# Side-chain changes in a minibinder against a Micrococcaceae protein

The starting design was a 63-residue minibinder with three helices, modelled against a peptidoglycan-binding domain-containing protein from Micrococcaceae. It rested mainly on its first and third helices, across a surface of target strands and loops.

Target sequence: MRFSRSLATALTLGLSLATMGTAANAAPPPTTAASAVALTIQHCNAGETYQYPNGQQLYFPVYKGNGIYTRSCLLTQGDKGIAVRFLQRAMNKCHGQNIEEDGDFGPRTLAALRATQARHAPRIEVGDTYGPRTGRTIGWATSTSMVTGADSYKHCQMIGI

Starting design: EIGYKRFDRLFYEFIEEYGIPDSLEEARELMAEFLEKKGVNLSPEQKEHLIQDMLVELYYYAN

At the binder's N-terminus, I2 formed backbone hydrogen bonds with target G67 and Y69. Helix 1 set Y4 against target E48, F60 and Y69, and F7 against target T70, while D8 formed salt bridges with target R71 and R136. Helix 3 ran from target N66 and I68, past S72, to L39, I41 and P132. Helix 2 touched the target near V37.

All structures and binding outcomes here are computational estimates, and none has been measured. Each trial was compared with its parent, the best design up to that point.

## Trial 1: Y60->A

With Y60->A in binder helix 3, predicted affinity decreased, and the parent was kept. The tyrosine had lain against target I41 and P132, with a backbone hydrogen bond to R133. The variant could not be placed reliably, perhaps because a methyl group is too small to cover that nonpolar patch.

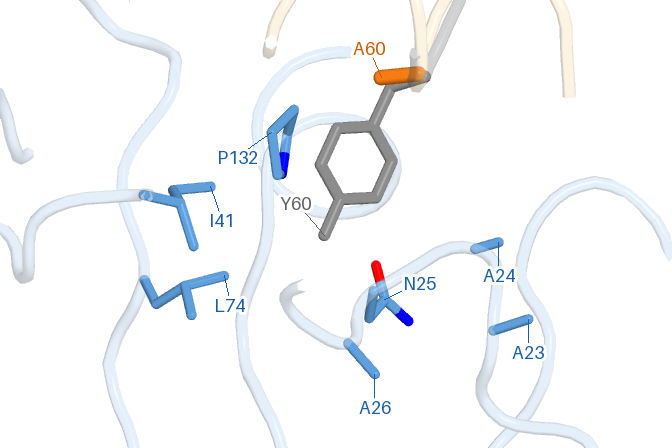
Y60->A laid onto the parent's pose, with the old side chain in gray, the new one in orange, and target residues including I41, L74 and P132 in blue. Each close-up shows one of several predicted models, with close polar atoms joined by dashes; a bond that most other predictions lack is treated as absent in the text.

## Trial 2: F7->Q

F7->Q, in helix 1, came out behind in the prediction and was dropped. The phenylalanine had rested on target T70, and with glutamine no dependable binding mode emerged. A flexible, polar amide was probably a poor substitute for a ring covering the target's strand.

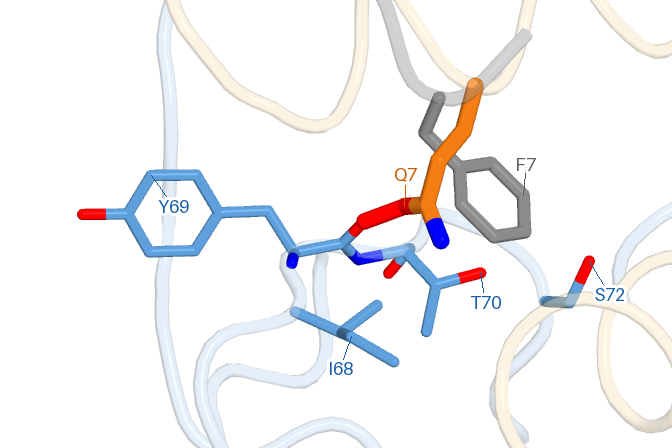
F7->Q beside target I68, Y69, T70 and S72.

## Trial 3: Y18->L, E26->W and V56->R

The modelled interface deteriorated when Y18->L, E26->W and V56->R were made together, one in each helix, so none was retained. Binder Y18 and E26 had no consistent target contact, whereas V56 sat against target I41. The variant's placement was uncertain. A long, charged arginine may suit that hydrophobic spot poorly, but its effect was not isolated.

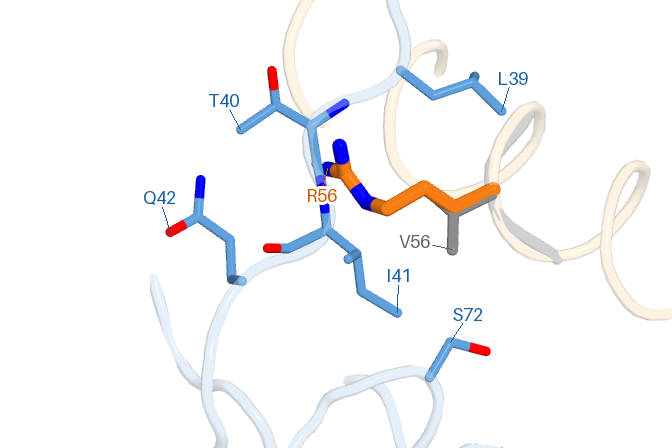
V56->R overlaid on the parent's pose, near target L39, I41 and S72.

## Trial 4: V56->Y and N63->W

Pairing V56->Y with N63->W was predicted to be damaging, and the parent stayed. Binder V56 had touched target I41, and the C-terminal N63 had made a backbone hydrogen bond to target R133. Either large ring might have crowded the interface, though the model gave no trustworthy arrangement in which to check.

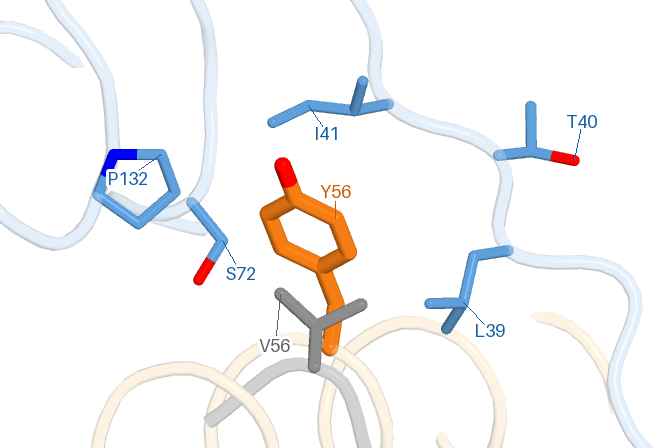
V56->Y with target L39, I41, S72 and P132.

## Trial 5: E1->S

E1->S, at the binder's N-terminus, decreased predicted affinity and was discarded. The glutamate had lain along target G67 and Y69, and the serine variant found no well-defined position. Even a charged side chain can pack through its methylene groups, and serine may have been too short to do so.

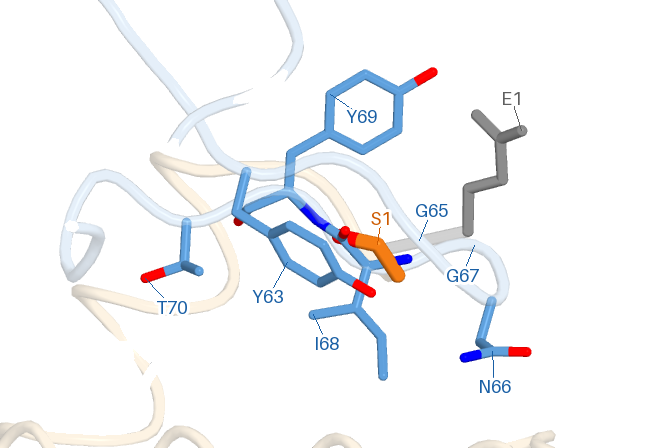
E1->S superimposed on the parent's pose, beside target G67, I68 and Y69.

## Trial 6: L24->F and N63->D

The variant carrying L24->F and N63->D fell behind in the prediction and was set aside. In helix 2, L24 had contacted target V37 and L39, while binder N63 had its backbone hydrogen bond to target R133. No new contacts could be trusted, leaving it open whether the added bulk or the added charge was responsible.

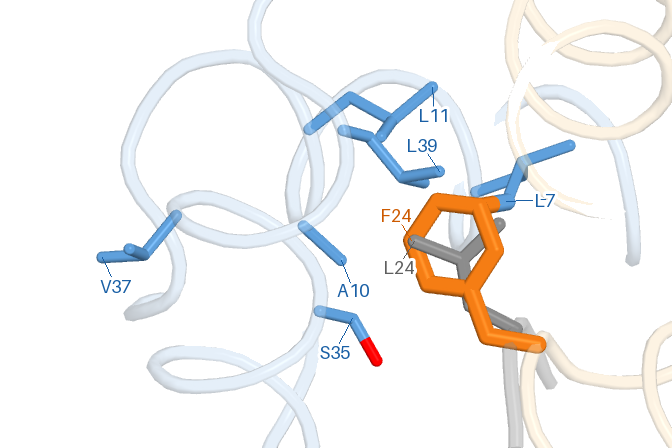
L24->F near target L7, S35, V37 and L39.

## Trial 7: E25->K

After E25->K, a charge reversal in helix 2, the modelled interface deteriorated, so glutamate stayed. E25 had leaned on target V37 without forming a salt bridge to the target, and the lysine variant did not dock convincingly. The contacts do not explain this result.

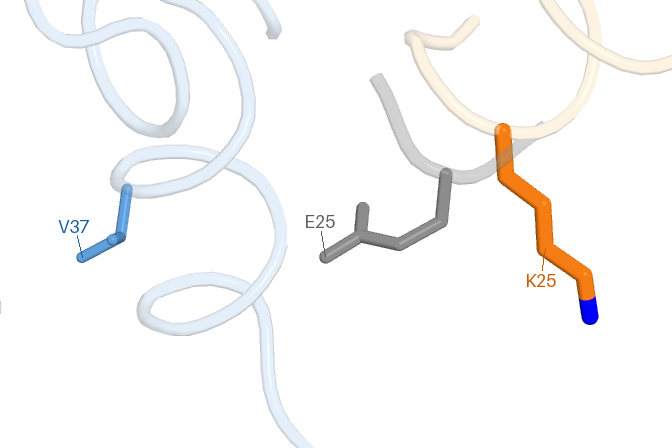
E25->K next to target V37.

## Trial 8: Y12->V, L30->I and L55->F

Together, Y12->V, L30->I and L55->F decreased predicted affinity, and all were dropped. Binder Y12 had packed against target I161, L30 had no lasting target contact, and L55 only grazed target L39. Shortening the side chain at position 12 is a plausible cause, but the changes were not separated and the resulting complex was uncertain.

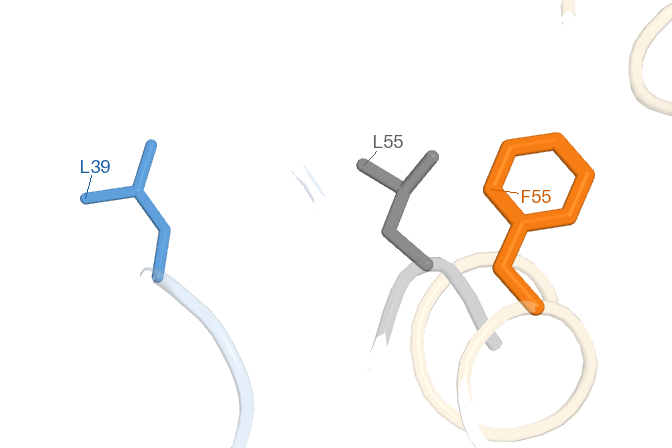
L55->F next to target L39.

## Trial 9: D53->L

With D53->L in helix 3, the modelled interface improved greatly, and this variant became the parent. The aspartate had only brushed target I68 and T70, whereas leucine packed against both and against target Y63. Nearby, binder H49 traded its hydrogen bond to target N66 for one to Y63, and gained packing on target Y63 and I68.

Burying a carboxylate without a charged partner is costly because it must shed water. Leucine has a similar branched shape but is nonpolar, so it probably suited the ring and methyl groups of this patch much better.

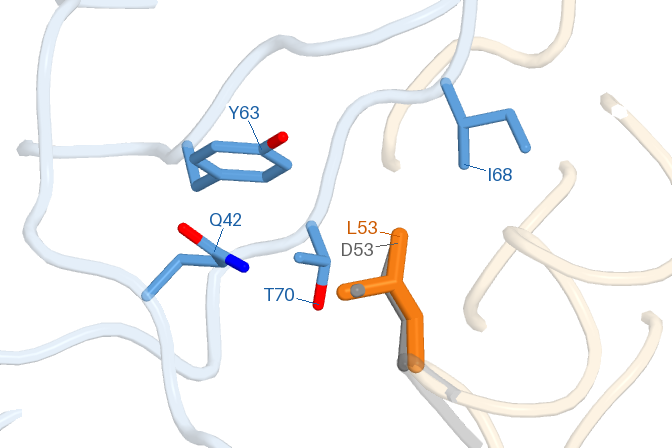
D53->L among target Q42, Y63, I68 and T70.

## Trial 10: F7->L, L24->V and L53->Y

The combination of F7->L, L24->V and L53->Y came out far behind in the prediction and was not kept. In the parent, binder F7 met target T70, binder L24 met target L7 and L39, and binder L53 met target Y63, I68 and T70. The variant had no reliable placement. The smaller side chains may have left gaps, or tyrosine may have overfilled the site at 53.

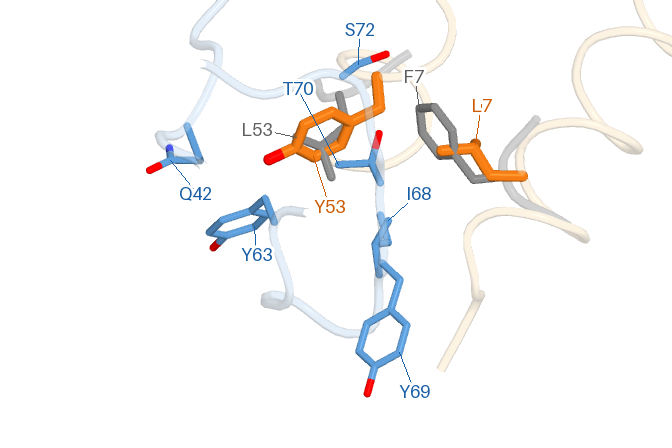
L53->Y and F7->L with target Y63, I68, Y69 and T70.

## Trial 11: Q52->H

Q52->H, in helix 3, was predicted to be tolerated, finishing about level with the parent, which was retained. Glutamine had made no persistent target contact. Histidine lay against target L39 and T40 and hydrogen-bonded to the T40 backbone. These additions brought no clear gain, possibly because partly burying a polar ring offset them.

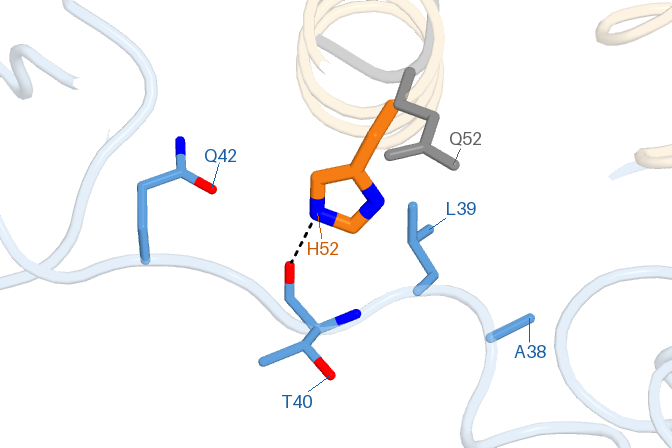
Q52->H beside target A38, L39, T40 and Q42.

## Trial 12: I2->V

Predicted affinity decreased sharply with I2->V in the N-terminal loop, so isoleucine stayed. I2 had paired its backbone with target G67 and Y69 and touched target I68. Valine can form the same backbone bonds, yet the model could not settle on a complex. Isoleucine's extra carbon may help seat this segment against the target's strand.

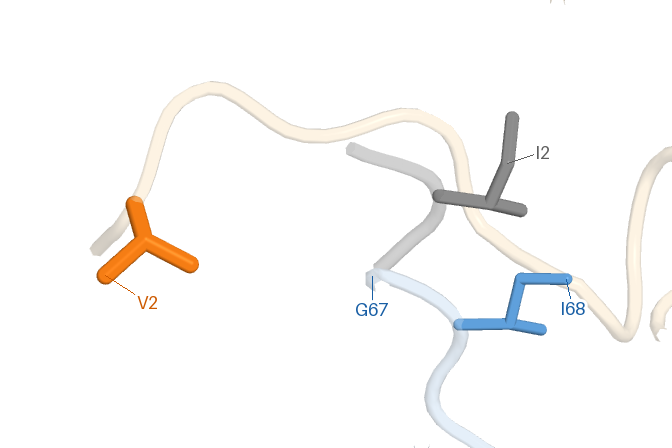
I2->V laid onto the parent's pose, with target G67 and I68.

## Trial 13: E57->H and Y60->F

Making E57->H and Y60->F together in helix 3 was predicted to be advantageous, and both were carried forward. Histidine gave up the glutamate's salt bridge to target R136, but kept a hydrogen bond to target S72 and also packed against it. Phenylalanine still covered target I41 and P132, though no longer R133. Elsewhere, binder F7 gained contact with target I68.

The salt bridge and the tyrosine hydroxyl therefore seemed dispensable in this combination. Closer packing may have compensated, but neither change can be credited alone.

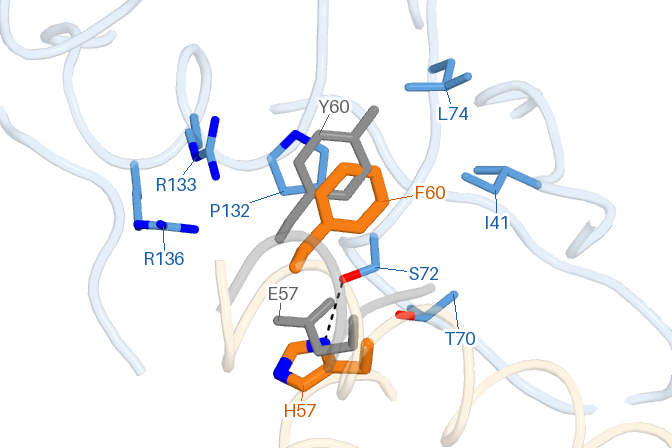
E57->H and Y60->F with target I41, S72, P132, R133 and R136.

## Trial 14: S23->T, Q52->H and H57->Q

With S23->T, Q52->H and H57->Q, predicted affinity increased, and the variant became the parent. In the loop before helix 2, S23 had skimmed target S6, while threonine held no steady contact. Binder position 52 went from grazing target T40 to packing on L39 and T40, with a hydrogen bond to the T40 backbone. Q57 preserved both the hydrogen bond and the packing at target S72. Binder Y59 also reached target I41, and binder F60 reached target L74.

Helix 3 may thus have settled more closely onto the target. Since Q52->H alone had been neutral in an earlier parent, the gain could reflect the other changes or their combination.

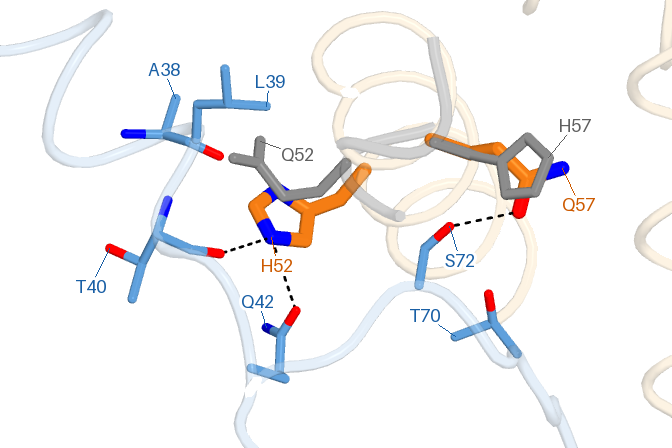
H57->Q and Q52->H with target L39, T40, T70 and S72.

## Trial 15: I2->A

I2->A was predicted to be severely damaging and was rejected. In this parent, I2 held the target through backbone hydrogen bonds to G67 and Y69, and the alanine variant lacked a credible bound position. Backbone bonds alone do not explain the loss, but as with valine, a smaller side chain may have supported that pairing less well.

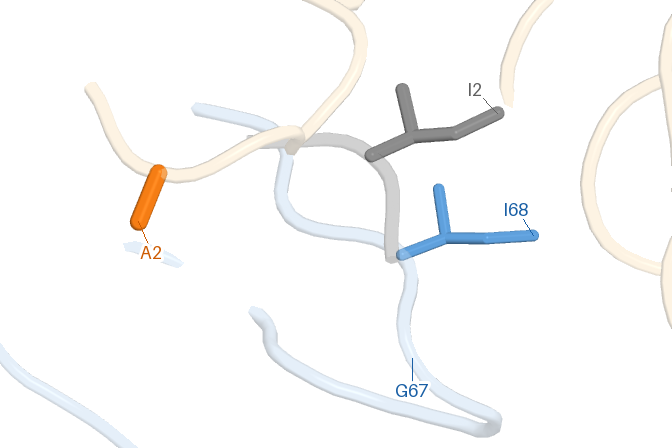
I2->A overlaid on the parent's pose, with target G67 and I68.

## Trial 16: E1->G and H49->R

The modelled interface deteriorated markedly with E1->G and H49->R, and the parent stood. Binder E1 had packed on target G67 and Y69, hydrogen-bonding to the latter. In helix 3, H49 had nestled among target Y63, N66 and I68, with a hydrogen bond to Y63. The variant's contacts were unresolved. Glycine may have loosened the terminus, or arginine may have fitted poorly where a compact ring had been.

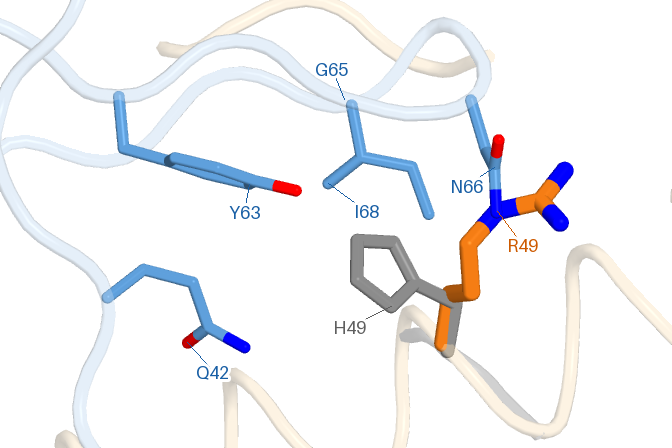
H49->R superimposed on the parent's pose, near target Y63, N66 and I68.

## The final design

The best design came from trial 14 and was far ahead of the start in the prediction, with a confidently modelled interface. Its net changes were S23->T, Q52->H, D53->L, E57->Q and Y60->F.

Final sequence: EIGYKRFDRLFYEFIEEYGIPDTLEEARELMAEFLEKKGVNLSPEQKEHLIHLMLVQLYFYAN

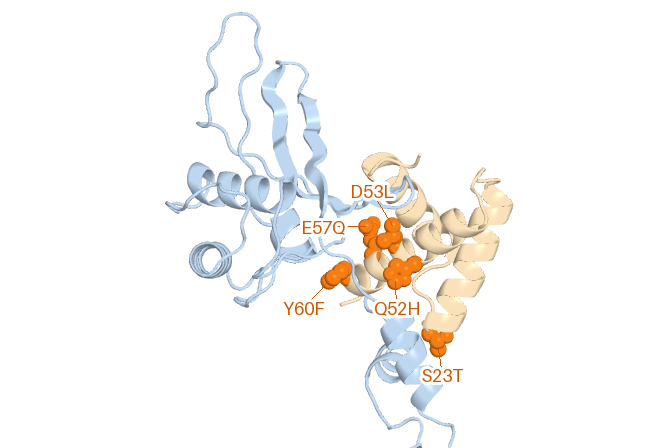
The whole final complex, with the target in pale blue, the binder in pale orange, and side chains that differ from the start as orange spheres.

## What this target wants from a binder

Above all, the predictions favor a medium-sized nonpolar side chain at binder position 53, where leucine covered target Y63, I68 and T70 alongside binder H49. Along the same target strand, they favor E1, a full isoleucine at position 2 with its backbone paired to the target, and a hydrophobic ring at 7. The packing of binder Y4 and the salt bridge from D8 to target R71 persisted, although neither position was varied.

Further along helix 3, the predictions favor an aromatic residue at 60 over target I41, L74 and P132, with binder V56 and Y59 covering target L39 and I41. The preferred combination also placed a neutral hydrogen-bonding side chain at 57, facing target S72, and histidine at 52, facing target T40, though these helped only as parts of grouped changes.

The clearest things to avoid are aspartate at binder position 53, much smaller side chains at 1 or 60, any trimming at 2, glutamine at 7 and lysine at 25. Large residues at 53 or 56 and arginine at 49 are also suspect, but were tried only alongside other changes.